# Designing a minibinder for an Amycolatopsis DUF2470 protein

The target is a DUF2470 domain-containing protein from Amycolatopsis.

Target sequence: MAGADPERIALHVLRAWCTSEGQLRVRITTTADVRTDATTSEVLTTREQVLASVDRWLSRIGAPDSDVTPR

Starting binder sequence: MKLVLALVQDGRVRVTVIDSPDLLSELAEPLFAPYSDDMVIVLIASDSLDPETDFRVQISGSEGDRSLLRVYFKVDGQWREKVIDPPPDD

Predicted complex (target, then binder):
């Protein structure tokens, strides 16, 4: 048996590029649990939208199924 | 829970472990740099993943802003692959 516990691994992938007109595009692909391979995707156009997406994702992983004690 | 951040930019890969620091601060420089033509940030949340041994990024295809990326990570003792598609054409 490998030395890793069976744990949920979550992905949040950001791919950013600029259009020929100099506008930011960020494609965000989110996988809540790599074992399920369930993936969502969206394209955002502002830095505020991107940071909001990351913040939502962080809140989600900060409240996992495991017992997390607040400090 | 630890966060692993892999930044792929200019054909280079930089991996950082973020234990408790401000993740948004780590993202601010690369995302808001005015010179980013193609950049990938992979965030991985895991309790057990060791970025030195359990995580790799491979850049496929020619250099440039349209490369396909393959992210490898070990989960439950097995390597898994996530393909990051290039951006769509504008």
């Amino acid at each position: 048996m490998a030395g890793a516990d069976p744990e949920r691994i979550a992905l949040h992938v950001l791919r950013a590029w600029c259009t020929s007109e100099g506008q930011l595009r960020v494609r965000i692909t989110t996988t809540a649990d790599v074992r399920t391979d369930a993936t969502t995707s969206e394209v955002l156009t502002t830095r505020e939208q991107v940071l909001a997406s990351v913040d939502r994702w962080l809140s989600r992983i900060g409240a996992p199924d495991s017992d997390v004690t607040p400090r | 829970m630890k966060l692993v951040l892999a930044l792929v930019q200019d054909g280079r890969v930089r991996v950082t472990v973020i234990d408790s620091p401000d993740l948004l601060s780590e993202l601010a420089e690369p995302l808001f740099a005015p010179y980013s033509d193609d950049m990938v940030i992979v965030l991985i949340a895991s309790d057990s993943l060791d970025p030195e041994t359990d995580f790799r990024v491979q850049i496929s295809g020619s250099e440039g802003d349209r490369s396909l990326l393959r992210v490898y990570f070990k989960v439950d003792g097995q390597w898994r692959e996530k393909v990051i598609d290039p951006p769509p054409d504008d």

All structures and binding effects described here are model predictions, and none should be taken as an experimental finding.

1. The first variant makes I44V in the binder's third strand, where Ile44 rests against the target's Leu11. The way I read the prediction, I44V is a gain for binding. Valine keeps the Leu11 contact, while binder Ser48 gains a hydrogen bond to the backbone of target Pro6 and binder Arg80 settles against target Arg35. Both isoleucine and valine suit a strand, and the smaller one may let the chains sit closer. The change is kept.

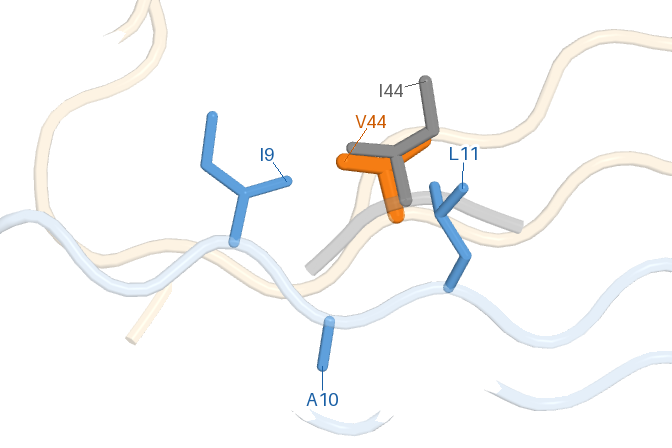
I44V beside target Ile9, Ala10 and Leu11, with the old side chain gray, the new one orange and the target's residues blue. Each close-up shows one of several predicted models, with close polar atoms joined by dashes; only those that persist from model to model count as bonds in the text.

2. Next door is L43W. Binder Leu43 pairs its backbone with target His12 and lays its side chain against His12, Leu14 and Trp57. Provided L43W is present, the binder's hold is predicted to loosen greatly. Tryptophan reaches the same partners, but binder Val44 leaves target Leu11 and binder Phe73 leaves target Ile9. The large ring probably pushes the surrounding interface out of place, and Leu43 stays.

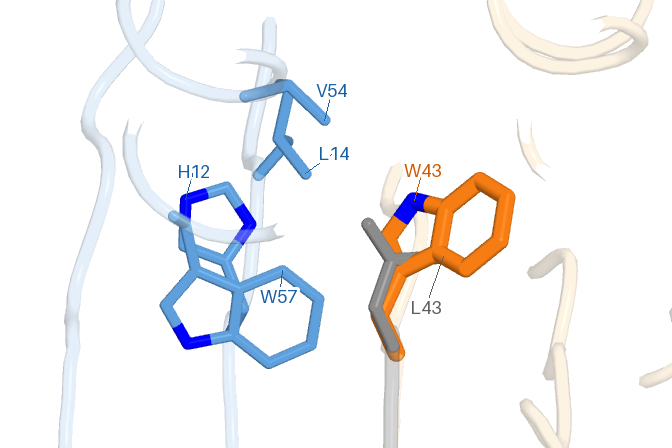
L43W among target His12, Leu14, Val54 and Trp57.

3. A28R falls in the binder's first helix, where Ala28 has no lasting contact with the target. Carrying A28R, the binder is expected to attach with about equal firmness. Arginine finds no partner either, and nearby helix contacts are merely traded for others. The position probably faces solvent, and the change is not adopted.

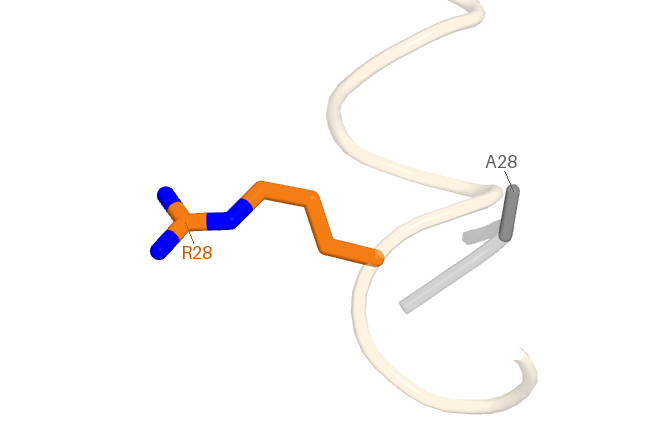
A28R, with no target residue near enough to draw.

4. R80D reverses a charge in the binder's sixth strand, where Arg80 lies against target Arg35. In the model, R80D seems to diminish affinity. You might expect a salt bridge, but aspartate makes no steady contact, and binder Val75 also loses target Ile9. Aspartate is probably too short to replace arginine's packing, and an opposite charge helps little if it cannot reach. Arg80 remains.

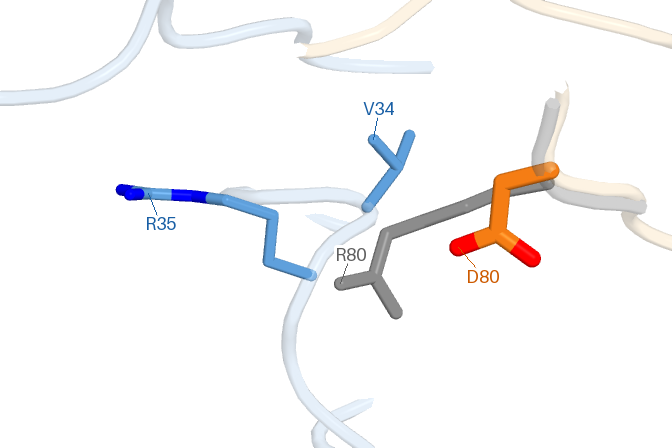
R80D near target Val34 and Arg35.

5. In V40I/V75D, binder Val40 starts against target Arg15, and binder Val75 against target Ile9 and Arg35. What happens to predicted binding with this pair is that it goes down. Ile40 keeps its contact. Asp75 forms a salt bridge with Arg35 but gives up Ile9, and binder Phe73 and Lys82 come off target Leu11. The bridge may not repay the lost nonpolar packing, although neither change is tested alone. Both are dropped.

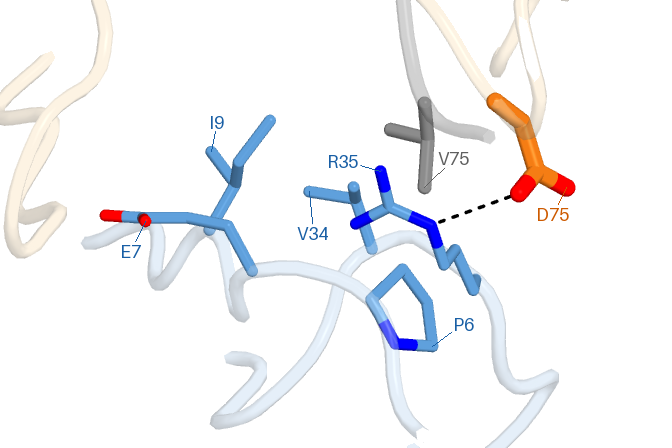
V75D with target Pro6, Glu7, Ile9, Val34 and Arg35.

6. M1Q/F32L alters binder Met1, which grazes target Ile61, and binder Phe32, which spreads across target Leu24, Arg47, Val50 and Leu51. Predicted binding, given these changes, stays about level. Gln1 hydrogen-bonds to the Ile61 backbone, while the smaller Leu32 retains only Arg47. A gain may offset a loss, or both may matter little. The best design so far still carries only I44V.

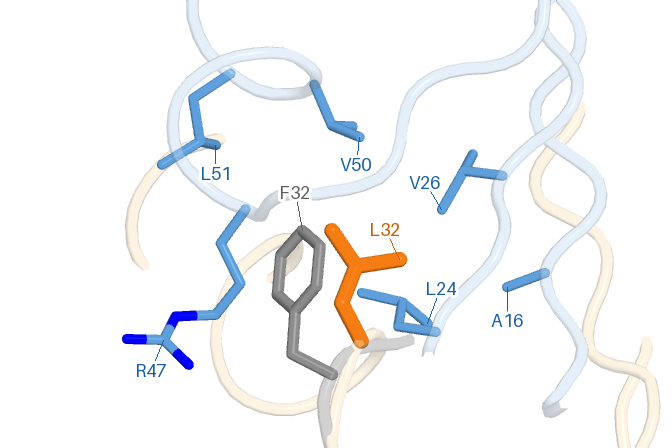
F32L facing target Leu24, Arg47, Val50 and Leu51.

7. K82R replaces a binder lysine that leans on target Leu11 and Val34 and hydrogen-bonds to the Thr36 backbone. As I read the model, K82R is a non-event for binding. Arginine gives up the packing and hydrogen-bonds to target Thr39 and the backbones of Val34 and Thr36. The exchange appears roughly even, so Lys82 is retained.

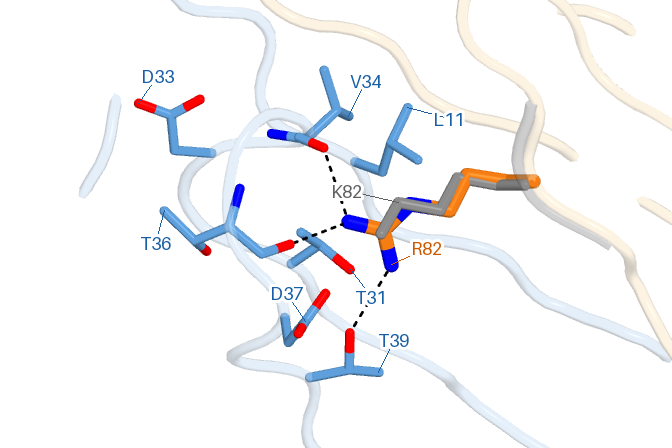
K82R near target Leu11, Val34, Thr36 and Thr39.

8. D37T/I41K/A45V/P88Y comes next. Binder Asp37 brushes target Ala16 to Cys18, and binder Pro88 sits on target Trp17. Binder Ile41 pairs with and touches target Leu14, while binder Ala45 pairs with target Ala10 and nestles against Trp57 and Ile61. With these changes present, the modelled hold loosens sharply. The new residues keep most of those contacts, but binder Leu3 loses Trp57 and binder Leu43 loses Leu14. A charge beside Leu14 or extra bulk at position 45 could be responsible, though the changes cannot be separated. None is kept.

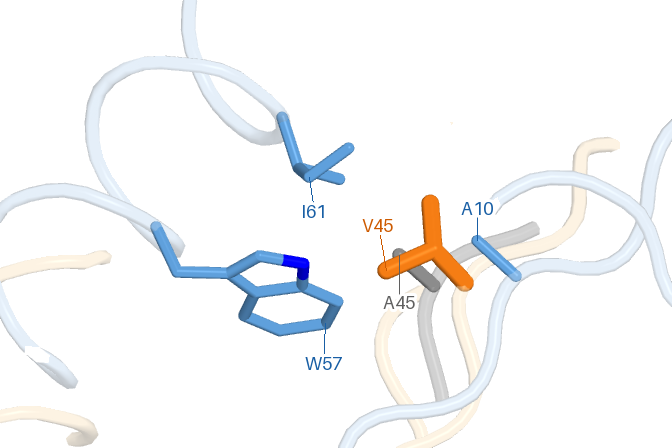
A45V beside target Ala10, Trp57 and Ile61.

9. D38E lengthens a binder loop residue that forms a salt bridge with target Arg15 and a backbone hydrogen bond with target Ala16. Carrying D38E, the binder is predicted to attach less firmly. The salt bridge survives, but the backbone bond goes, as does the bond from binder Asp85 to target Arg27. The extra methylene probably shifts the loop, so the same charge does not guarantee the same fit. Asp38 stays.

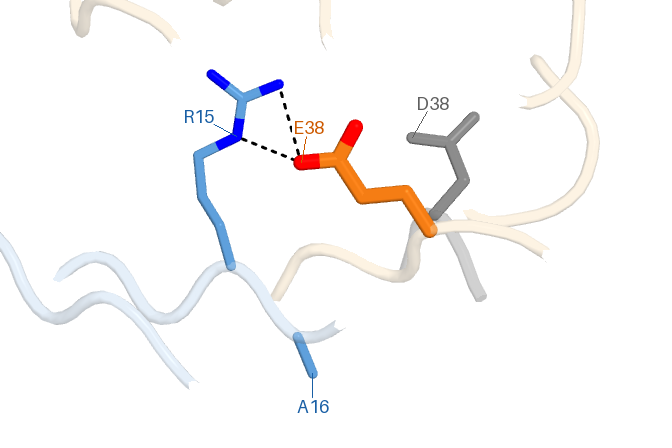
D38E next to target Arg15 and Ala16.

10. L3S/A45E changes binder Leu3, which covers target Trp57 and Leu58, and binder Ala45, which meets Trp57 and Ile61. The pair seems to diminish computed affinity greatly. Ser3 touches only Ile61, and Glu45 turns to hydrogen-bond with target His12 and form a salt bridge with target Arg60. Neither now covers Trp57, and the polar contacts probably cannot compensate for exposing this greasy helix face. Both changes are discarded.

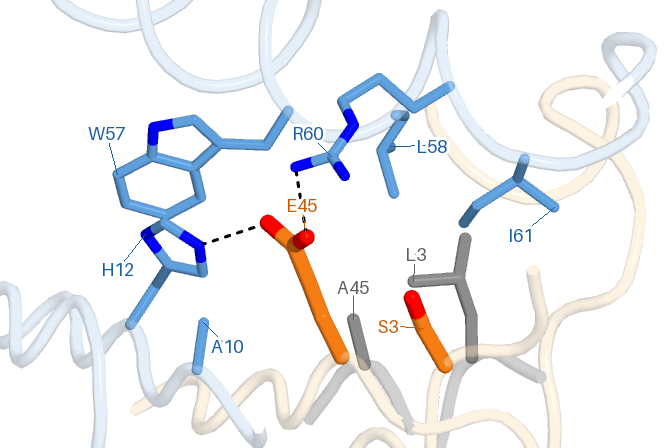
A45E and L3S around target Ala10, His12, Trp57, Leu58, Arg60 and Ile61.

11. M39W/V42N lies in the binder's third strand, where Met39 pairs its backbone with target Ala16 and Val42 contacts target Val13. With this pair, predicted binding goes far down. Both new residues only skim the target, the Ala16 pairing disappears, and binder Leu43 and Val44 lose packing too. Asparagine is a poor strand former and tryptophan is bulky, so either could upset the shared sheet. Neither is carried forward.

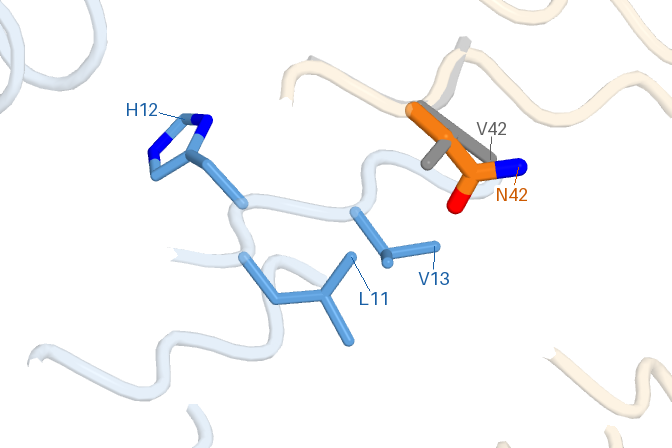
V42N opposite target Leu11, His12 and Val13.

12. L3R/L31Y replaces binder Leu3, on target Trp57 and Leu58, and binder Leu31, on target Leu14 and Ala16. Modelled binding, given these changes, drops steeply. Arg3 keeps only Leu58, and Tyr31 only Ala16. Like serine before it, arginine at position 3 leaves Trp57, which suggests a need for a nonpolar residue there, though tyrosine may share the blame. Both leucines stay.

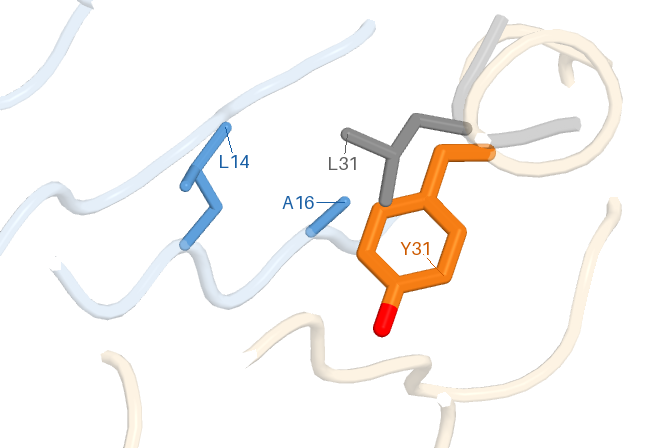
L31Y beside target Leu14 and Ala16.

13. S36A/G61R/D89P/D90Q involves residues that do little at the interface. Binder Ser36 grazes target Trp17 and Cys18, binder Asp90 grazes target Thr19 and Ser20, and binder Gly61 and Asp89 have no steady partner. To my eye, the prediction makes this set a gain for binding. Gln90 now rests on Thr19 and hydrogen-bonds to the Ser20 backbone, and binder Ser67 adds a hydrogen bond to target Arg15. The other changed residues gain no contacts, though Pro89 may stiffen the tail. No single change can be credited, and all four join the best design so far.

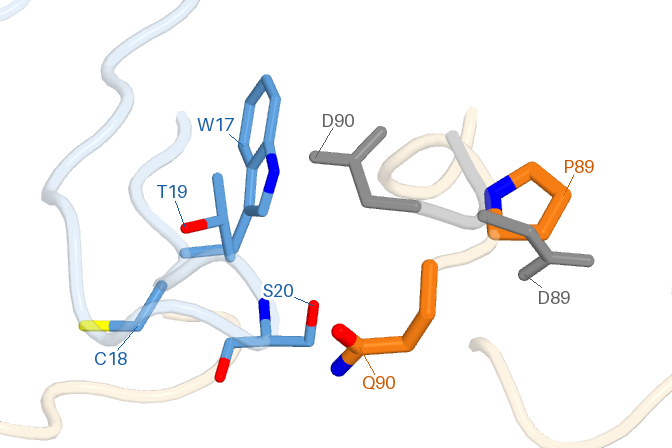
D90Q and D89P near target Trp17, Cys18, Thr19 and Ser20.

14. In M1P/L24I, binder Met1 now lies on target Ile61, and binder Leu24 on target Leu58. Provided both changes are present, the hold is expected to tighten. Each new residue keeps its predecessor's partner, and binder Leu43 gains target Val54. Some contacts vanish, including the packing of binder Ile41 on target Leu14 and the backbone bond from binder Asp38 to target Ala16. The contacts do not clearly explain this result. Both changes are kept.

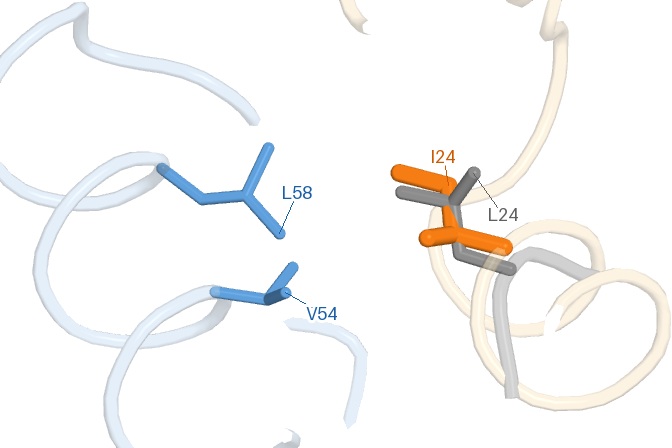
L24I by target Val54 and Leu58.

15. V75Q/P86L alters binder Val75, against target Ile9 and Arg35, and binder Pro86, whose backbone hydrogen-bonds to target Arg27. Carrying this pair, the binder should, by prediction, attach less firmly. Gln75 keeps Ile9 and bonds to the backbone of target Glu7 but leaves Arg35, while Leu86 trades the Arg27 bond for contact with target Arg15. Both polar replacements for Val75 accompany a loss, which hints at a nonpolar preference, though neither comes alone. The pair is set aside.

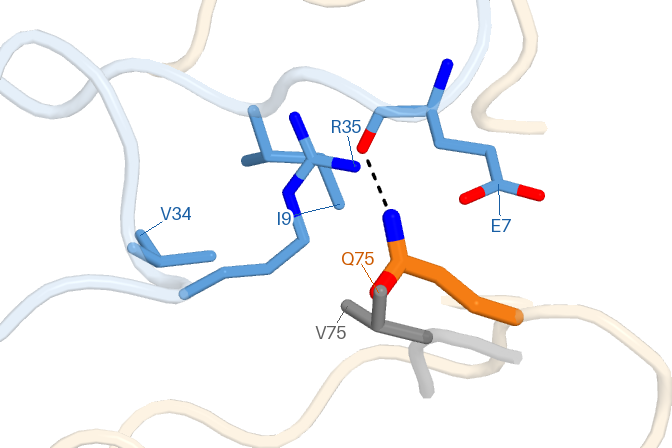
V75Q among target Glu7, Ile9, Val34 and Arg35.

16. Next is L31Y/I41L/S46D/D85E. Binder Leu31 covers target Leu14 and Ala16, and binder Ile41 pairs with the Leu14 backbone. Binder Ser46 skims target Pro6, Arg8 and Ile9, and the backbone of binder Asp85 bonds to target Arg15 and Arg27. This set appears to diminish predicted affinity severely. Leu41 and Glu85 preserve the backbone bonds, but Tyr31 again leaves Leu14, and Asp46 brings a negative charge close to target Glu7. Poor tyrosine fit and charge repulsion are both plausible causes. Nothing is retained.

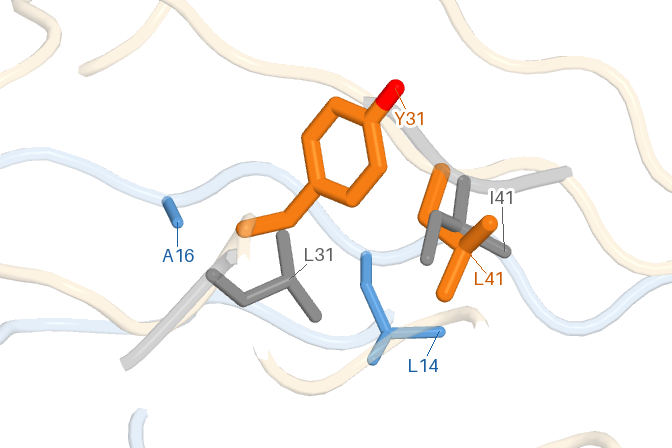
L31Y and I41L around target Leu14 and Ala16.

17. P34V changes a binder loop proline with no steady target contact. What happens to computed binding is that it stays about where it was. Valine only brushes target Cys18, probably too lightly to matter, and Pro34 remains.

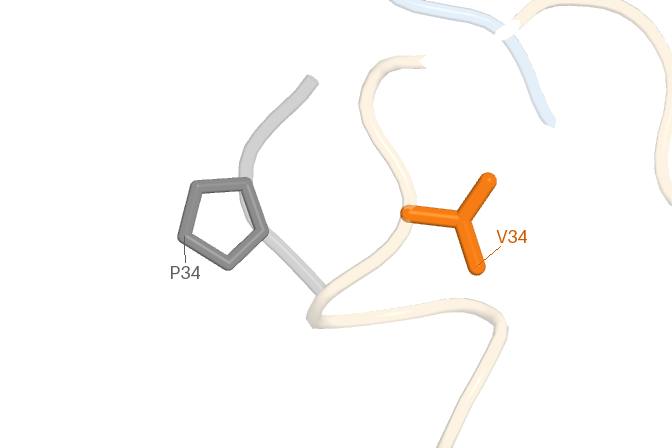
P34V, with the old binder laid onto the new pose and no target residue near enough to draw.

18. In D22P/A36V/D38T/L43M, binder Asp22 has no steady partner, and binder Ala36 grazes target Cys18. Binder Asp38 forms a salt bridge with target Arg15, and binder Leu43 meets target His12, Val54 and Trp57. Predicted binding, given this set, drops heavily. Met43 keeps those contacts and adds target Leu14, Pro22 and Val36 make no steady contact, and Thr38 loses the salt bridge. That loss is a likely contributor, and proline may also disturb the binder's first helix. The set is dropped.

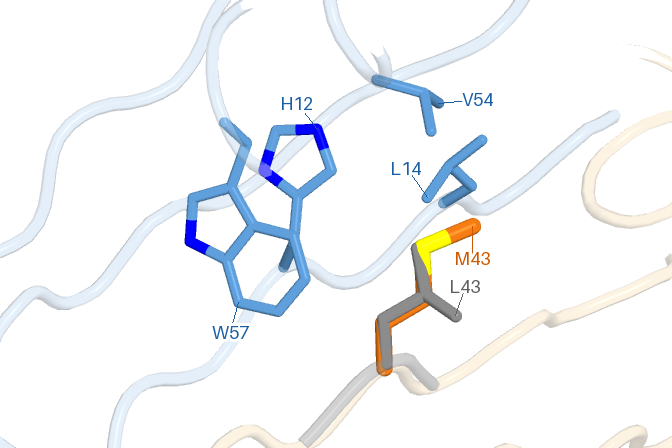
L43M among target His12, Leu14, Val54 and Trp57.

The best design overall is variant 14, which carries M1P/L24I/S36A/I44V/G61R/D89P/D90Q. It is predicted to bind far better than the starting design, and its interface is modelled with confidence.

Final binder sequence: PKLVLALVQDGRVRVTVIDSPDLISELAEPLFAPYADDMVIVLVASDSLDPETDFRVQISRSEGDRSLLRVYFKVDGQWREKVIDPPPPQ

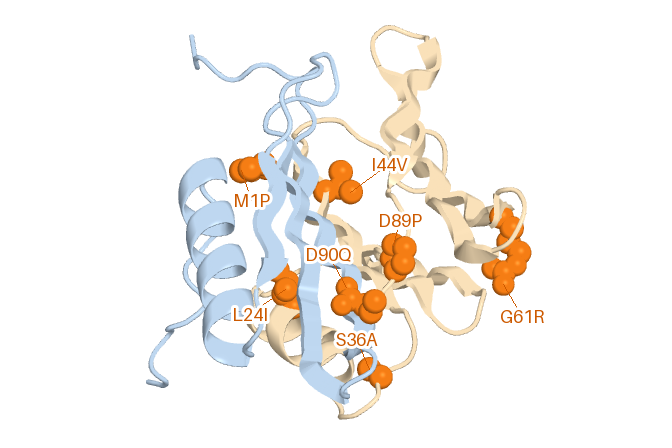
The final complex, with the target pale blue, the binder pale orange and the side chains that differ from the start shown as orange spheres.

The predictions favor a binder that extends the target's sheet, with binder residues 39 to 45 pairing along target Ala16 to Ala10. This strand does best with modest nonpolar side chains: Val42 on target Val13, Leu43 against target His12, Val54 and Trp57, Val44 on target Leu11, and little Ala45 by target Trp57 and Ile61. The target's helix is best covered by nonpolar residues too, here binder Pro1, Leu3, Ile24 and Phe32. Binder Leu31 covers target Leu14, and binder Phe73 and Val75 cover target Ile9.

Around this core, the models favor a short acid at binder position 38 for target Arg15 and a long side chain at position 80 against target Arg35. They accept lysine or arginine at 82. The best design's tail lays Pro87 and Pro88 on target Trp17 and Gln90 on target Thr19, while binder positions 28 and 34 tolerate the changes tried.

The clearest things to avoid, each tested alone, are tryptophan at binder position 43, glutamate at 38 and aspartate at 80. Combined changes also warn against polar residues at 3, 42, 45 or 75, tyrosine at 31 and an acid near target Glu7. In these predictions, variants that gain a salt bridge while losing nonpolar packing come out behind.